Reshaping a minibinder against ribosomal protein uL10

The surface this binder covers on large ribosomal subunit protein uL10 is mostly a long helix, lined with leucine, isoleucine and aromatic side chains and flanked by lysines. At one end it meets a patch of strands, loops and other helices, where greasy and acidic residues sit side by side. The 86-residue minibinder lays two helices along this surface.

Target sequence: MNVNLEQKIREKSALVDSLAKEIKDYGSFLVFEYLGLTAEEISQLRSQLRKIDAKLVVHKNNILYRSLQKNGISCDEEIVGPNAILLSKNDISPFQNIAKLAKDKDFLKLKLAYFDNEIIKGDNLSLLATLGSKEDLLVRFSQTILSPLYKFAFMVKNIKSSE

Starting binder: GKKERDALFKKLAEQAQETMKDAMILLKLVKKKDPDVFLELANKFLDFLDVILKNVGEAYRDSGNQDAKQALKDVRATRKKVKGMM

Computed backbone of the complex, before any changes:
Amino acid sequence: MNVNLEQKIREKSALVDSLAKEIKDYGSFLVFEYLGLTAEEISQLRSQLRKIDAKLVVHKNNILYRSLQKNGISCDEEIVGPNAILLSKNDISPFQNIAKLAKDKDFLKLKLAYFDNEIIKGDNLSLLATLGSKEDLLVRFSQTILSPLYKFAFMVKNIKSSE
Amino acid sequence: GKKERDALFKKLAEQAQETMKDAMILLKLVKKKDPDVFLELANKFLDFLDVILKNVGEAYRDSGNQDAKQALKDVRATRKKVKGMM
């Protein structure tokens, strides 16, 4: 094996171990696509997150994926594009800040979150922004969760009626 | 016919099960953030689960449909979990 290749492998392994340790120590995280934020926006975000004991880290996707695997966190969906990982100490507030930005900025795509030992994907990611507003939460819950269940209940009722 | 109707039921039951999983995750997050809003959402969710139990029970009582039996079991389990969170 080439010496430069061996050194590169050890450096990547060290990054994976370091990130995996941070994921375990913080306990919660949010992965999101950040391309489109200006350097000033990223700097302001890092400063705000530091004030609430949260940390924003940028790594190549293979580092992110391997670090999640080390923590036993399986991600079935391929993480593509340039991503950042926001680390939080079991506080949902930093996730809400990113989710609110994503409402206004189409290029910010939430990919995956992990909070209270739950993997958060899909529609639940978009609802993170509404957790701070009772009115928005009630509307979003009704539209996203109850509407599909309501359709199921009506389908079953219509089957009975057609017999 | 009956085959098309049973296939549609199965598809919609699978979608409902995915939705119930998502609802449980959201309720856990809301409970940590705002317990009063959590109780309001949880009660609303329970009302819908009870409608599903009634409608599926009435439509498929004594039918032998395994997908309906599984759906009732899943909804009852979800209902129990929600009540345990309250």

All structures and binding outcomes here are computed, not measured. Each trial makes one or two substitutions in the parent sequence, meaning the best design so far, and only an improvement replaces it. Substitutions always belong to the binder, and target residues are marked as such.

Problem: Would the E40L+F45L variant hurt the binder's grip on the target?

Solution: No, predicted binding holds about steady. In the second helix, position 40 gives up its salt bridge to target K134 but still touches target L138. Leucine at 45 only grazes target F141 and L149, where phenylalanine sits snugly. New contacts with target M155 and I159 may offset these losses. The parent sequence stays.

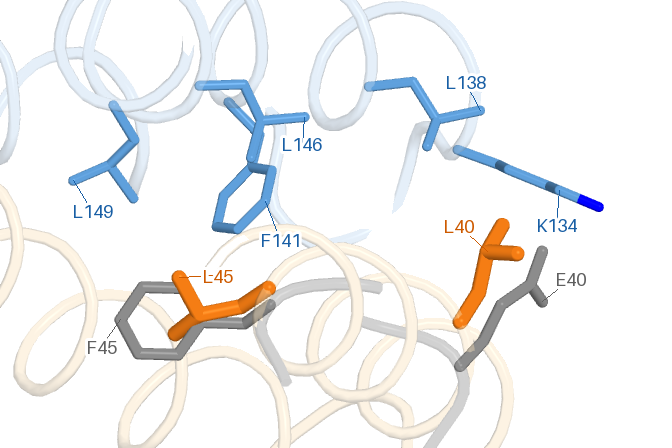
E40L+F45L near target K134, L138, F141 and L149, with old side chains in gray, new ones in orange and target residues in blue. In every panel, a dashed line is a polar contact in that particular model; the discussion ignores those that don't recur across predictions.

Problem: Rate K33T+F48M as a modification to the binder.

Solution: Beneficial, by prediction. At the end of the first helix, threonine 33 keeps lysine's contact with target I92 but drops its hydrogen bond to target Q96. In the second helix, methionine 48 stays against target Y150 and trades target L146 for L149. A flexible side chain may fit this greasy stretch better than a rigid ring, though either substitution could be responsible. Both carry forward.

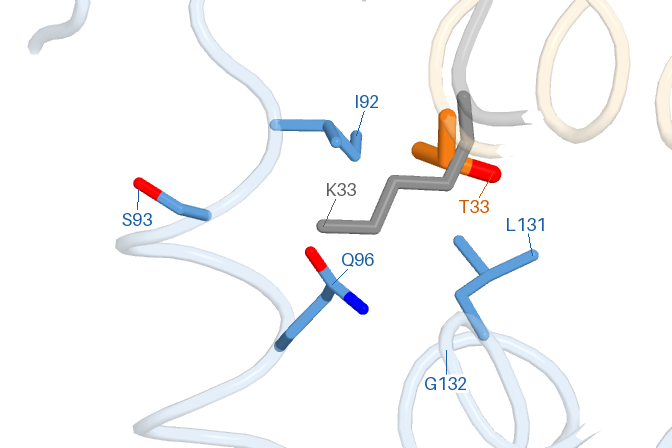
K33T beside target I92, Q96 and L131.

Problem: Does the K28R variant retain less affinity than the parent sequence?

Solution: No, it is expected to retain about the same. Lysine and arginine at this first-helix position both form a salt bridge with target E118, so either positive charge seems to serve in this setting. K28 stays.

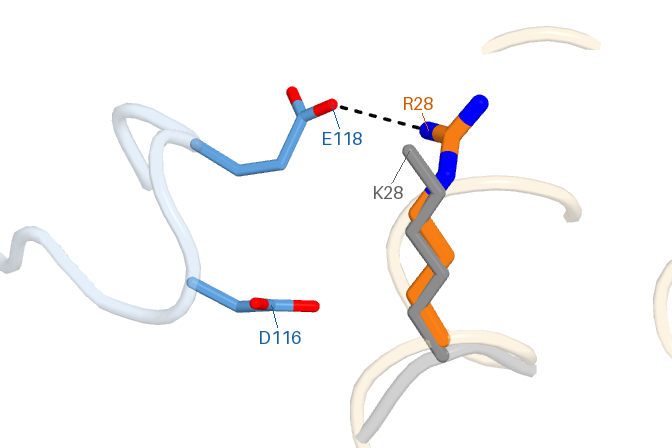
K28R beside target D116 and E118.

Problem: Determine whether binding rises after L26Q+T33S.

Solution: Yes, predicted binding rises. In the first helix, glutamine 26 keeps leucine's contacts with target L127 and F141, exchanges target L137 for I145, and adds a hydrogen bond to target T144. Position 33 shifts from target I92 to L131. Pairing with a hydroxyl amid hydrophobic residues is a plausible benefit, but it cannot be separated from the serine's effect. Both join the parent sequence.

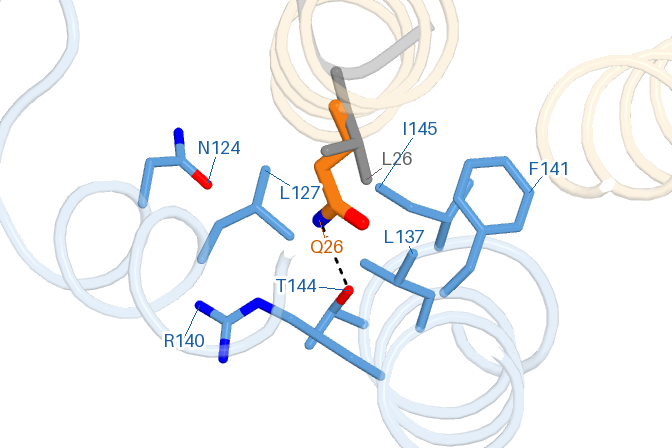
L26Q among target L127, L137, F141, T144 and I145.

Problem: Would I52V+V56L hurt the binder's grip?

Solution: Yes, it is predicted to weaken binding. These neighbors on the second helix both touch target F152 in the parent sequence. The shorter valine 52 loses target L149, while leucine 56 loses target F152 and keeps target V156. Both remain hydrophobic, which suggests that shape matters here. Neither is kept.

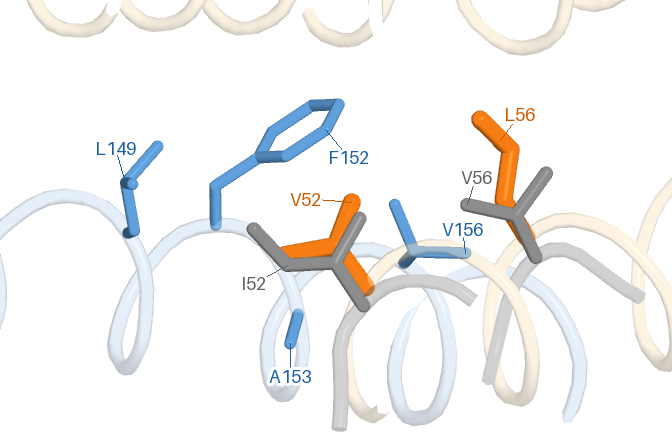
I52V+V56L facing target L149, F152 and V156.

Problem: Rate Q26I+A59K for its effect on binding.

Solution: Harmful, as modelled. Isoleucine 26 keeps glutamine's hydrophobic neighbors and reaches target N124, but cannot hydrogen bond to target T144. In the second helix, lysine 59 leaves target K160 for V156, K157 and I159, bonding to the backbone of the last. The lost bond at 26, or a positive charge placed near target lysines, could explain the decline. The pair is dropped.

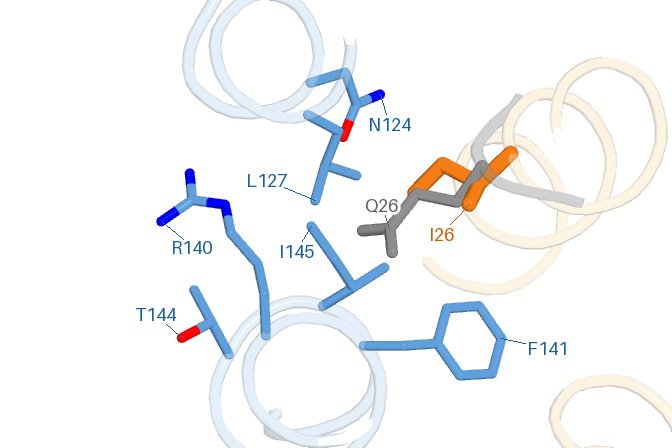
Q26I among target N124, L127, F141, T144 and I145.

Problem: Does S63T retain less affinity than the parent sequence?

Solution: No, computed affinity is about the same. Neither serine nor threonine makes lasting contact from this loop position. Contacts from binder F9 to target F152 and from binder A59 to target K160 slip away without evident cost. S63 stays.

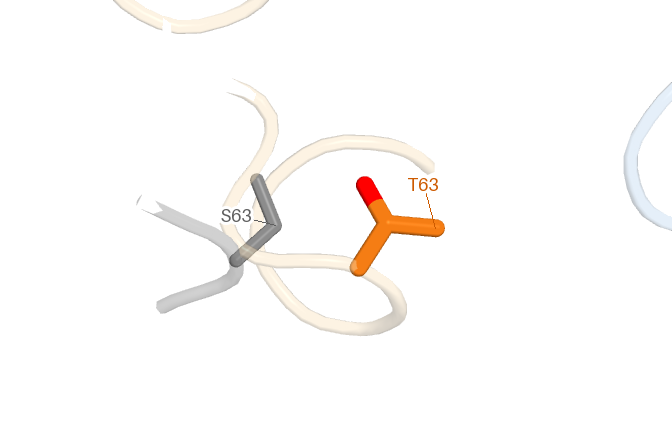
S63T, with no target residue close enough to draw.

Problem: Determine whether binding rises after K32M+E40W.

Solution: No, it is predicted to fall. Late in the first helix, K32 lies against target I92 and F115, while methionine touches only the latter. Tryptophan 40 keeps target L138 but loses the salt bridge to target K134, and binder D34 loses its hydrogen bond to target G132. That bridge also disappears in the neutral E40L+F45L trial, so its loss alone is a doubtful explanation. Neither substitution is kept.

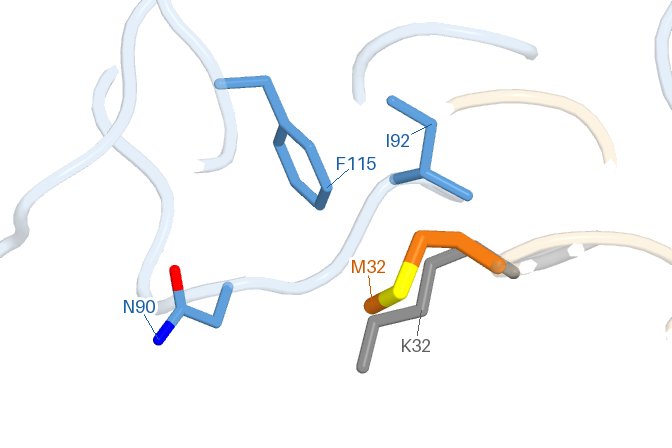
K32M beside target N90, I92 and F115.

Problem: Would D34F hurt the binder's grip?

Solution: Yes, modelled binding weakens. From the loop between the helices, D34 hydrogen bonds to the backbone of target G132 and touches target L137. Phenylalanine contacts target L131, G132 and L137 but cannot make that bond. The polar anchor appears to be worth more than added hydrophobic surface, and D34 stays.

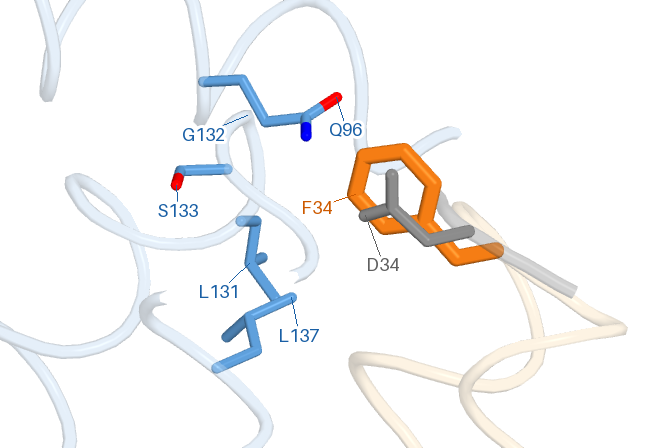
D34F beside target L131, G132 and L137.

Problem: Rate T19I as a modification to the binder.

Solution: Most likely neutral, by prediction. In the first helix, threonine already meets target I145 and L149. Isoleucine suits these greasy neighbors and adds target P148, while binder K32 loses target I92. The parent sequence is unchanged.

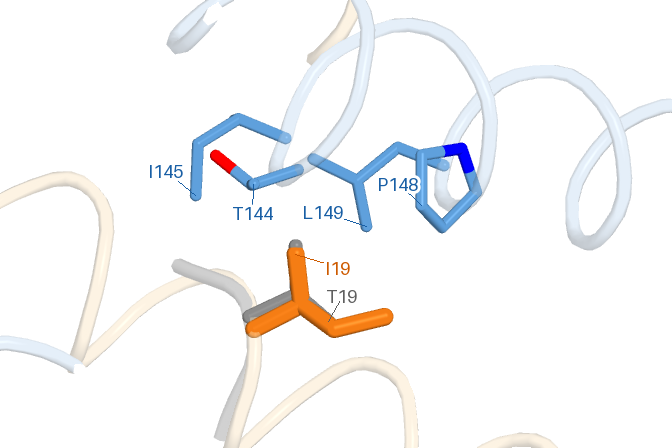
T19I facing target I145, P148 and L149.

Problem: Does I25K+K32Q retain less affinity than the parent sequence?

Solution: Yes, it is predicted to retain far less. Lysine 25, in the first helix, adds a salt bridge to the existing contact with target E118, and glutamine 32 still meets target I92 and F115. These local contacts do not explain so large a drop. Binder T19 and A23 both lose target I145, so the helix may sit differently. Neither substitution carries forward.

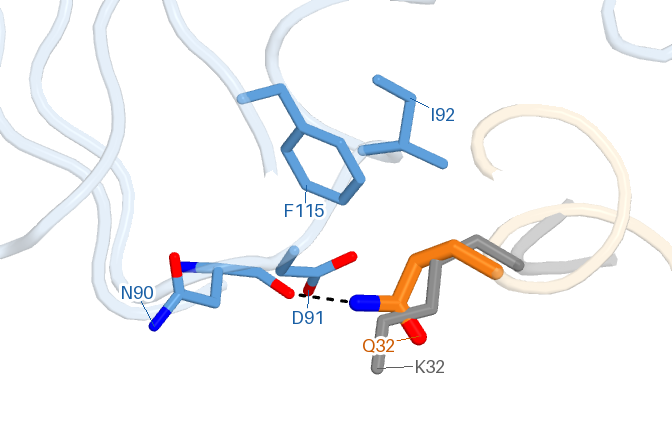
K32Q beside target D91, I92 and F115.

Problem: Determine whether binding rises after L12H+M48S.

Solution: No, computed binding stays roughly flat. Histidine 12, in the first helix, keeps leucine's contacts with target F152 and M155, and serine 48 still touches target L149 and Y150. Binder V51 and I52 gain contacts with target Y150 and A153, respectively, perhaps compensating for the more polar side chains. The parent sequence stands.

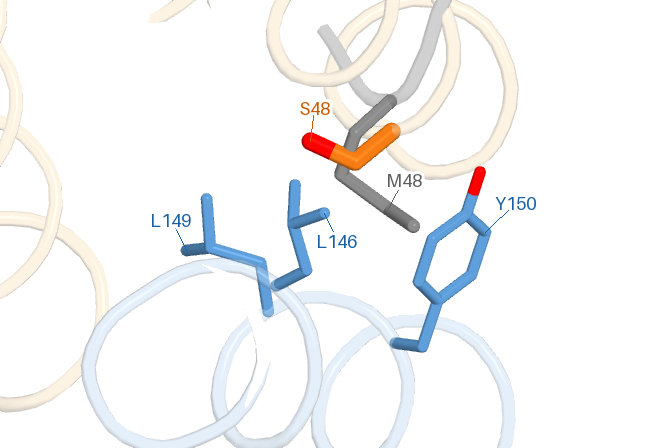
M48S facing target L146, L149 and Y150.

Problem: Would N55I hurt the binder's grip?

Solution: No, binding is expected to hold about steady. This second-helix asparagine hydrogen bonds to the backbone of target A153, whereas isoleucine rests against target A153, V156 and K157. It looks like an even trade of a polar bond for packing. N55 stays.

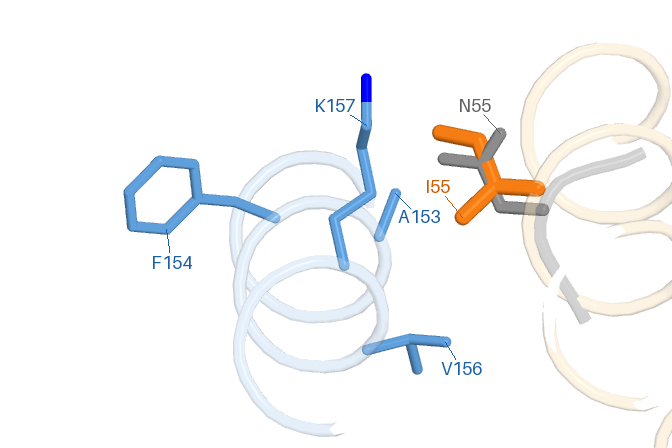
N55I beside target A153, V156 and K157.

Problem: Rate D22Q+I52V for its effect on binding.

Solution: Harmful, by prediction. In the first helix, glutamine 22 preserves aspartate's hydrogen bond to target N124. Valine 52 again keeps target F152 and loses target L149. Both trials containing I52V decline, which casts suspicion on the shorter side chain, although it is never tested alone. The pair is dropped.

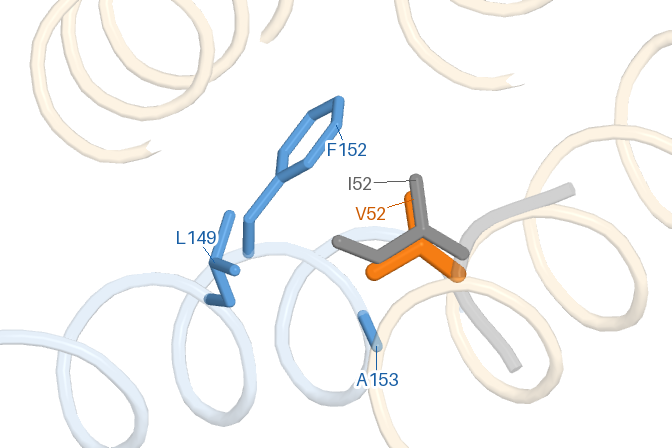
I52V facing target L149, F152 and A153.

Problem: Does T19W+N55D retain less affinity than the parent sequence?

Solution: No, modelled affinity is about the same. Tryptophan 19 trades target I145 for P148 while keeping target L149. Aspartate 55 replaces the backbone bond to target A153 with a salt bridge to target K157. Binder F9 and A13 lose target F152, so gains and losses may cancel. Neither substitution is kept.

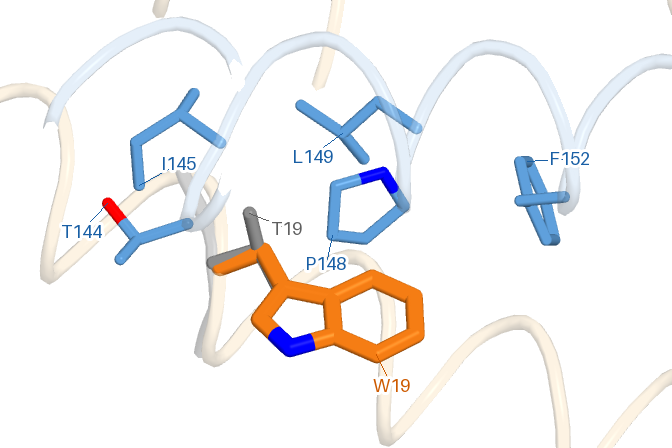
T19W near target I145, P148, L149 and F152.

Problem: Determine whether binding rises after A59F.

Solution: No, predicted binding stays about flat. Alanine touches target K160, while the ring lies against target V156 and I159. This edge of the interface seems to accept hydrophobic bulk without rewarding it. A59 stays.

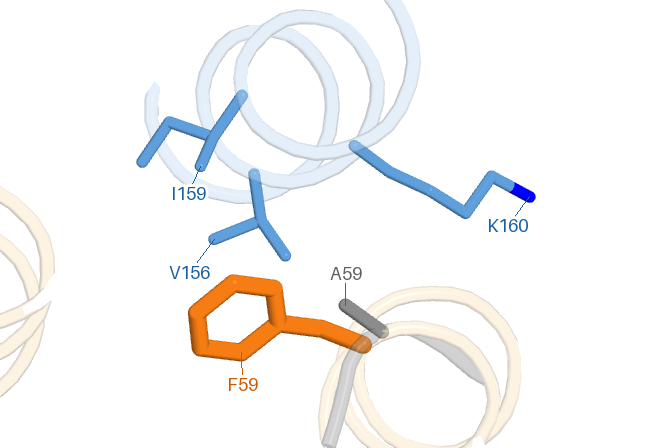
A59F near target V156, I159 and K160.

Problem: Would K32A hurt the binder's grip?

Solution: No, it is predicted to improve it greatly. Alanine still contacts target I92 and F115 with just a methyl group. Nearby, binder K28 gains a hydrogen bond to the backbone of target D116, and binder L29 reaches target L128. Removing a long, charged side chain probably lets the helix settle against this hydrophobic patch. That fits the poorer results with the longer methionine and glutamine, though each comes with a second substitution. K32A joins the parent sequence.

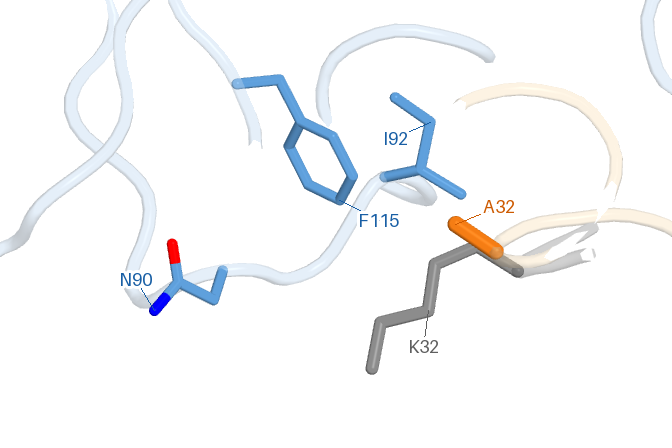
K32A beside target N90, I92 and F115.

Problem: Rate K28R+M48V as a modification to the binder.

Solution: Harmful, as computed. Arginine 28 moves the salt bridge from target E118 to D116 and loses the backbone hydrogen bond. The earlier, neutral K28R trial has no such bond to lose, which may explain the difference. Valine 48 still meets target L149 and Y150, but its branched shape suits helices less well and could also contribute. Neither is kept.

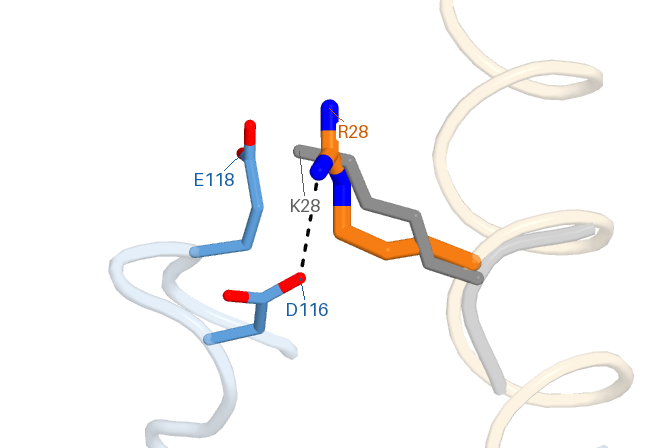
K28R next to target D116 and E118.

The best design overall carries L26Q+K32A+K33S+F48M relative to the start. It is predicted to bind far better than the starting binder, with a confidently modelled interface.

Final binder: GKKERDALFKKLAEQAQETMKDAMIQLKLVKASDPDVFLELANKFLDMLDVILKNVGEAYRDSGNQDAKQALKDVRATRKKVKGMM

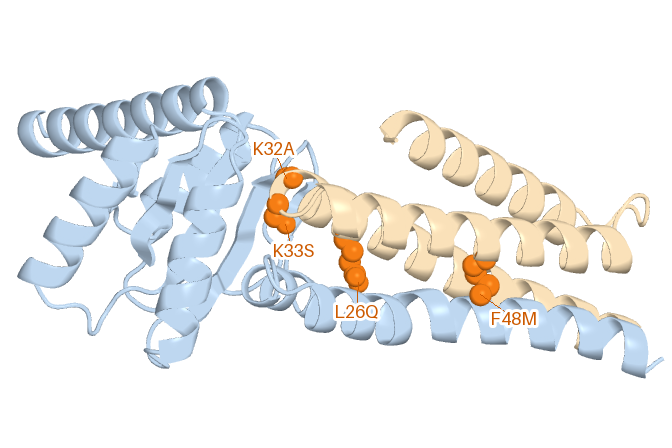
The whole final complex, with the target in pale blue, the binder in pale orange and side chains that differ from the start as orange spheres.

So what does this target want? The predictions favor a continuous hydrophobic face along its long helix. Binder A23, L27, L41 and F45 gather around target F141, while binder F9, L12, A13, A16, I52 and V56 surround target F152. Isoleucine at 52 and valine at 56 look worth preserving. Methionine at 48 and serine at 33 belong to the best design, though each arrives as half of a pair.

Toward the target's strands and loops, the clearest preference is for a small side chain, alanine, at binder position 32, with hydrophobic L29 close by. The predictions also favor designs with well-placed polar groups: glutamine at 26 for target T144, lysine at 28 for target D116 and E118, and aspartate at 34 for the backbone of target G132. They argue against long side chains at 32 and against trading the hydrogen bonds at 26 or 34 for hydrophobic contact. Larger or greasier residues at 19, 55 and 59 are tolerated, but bring no predicted gain.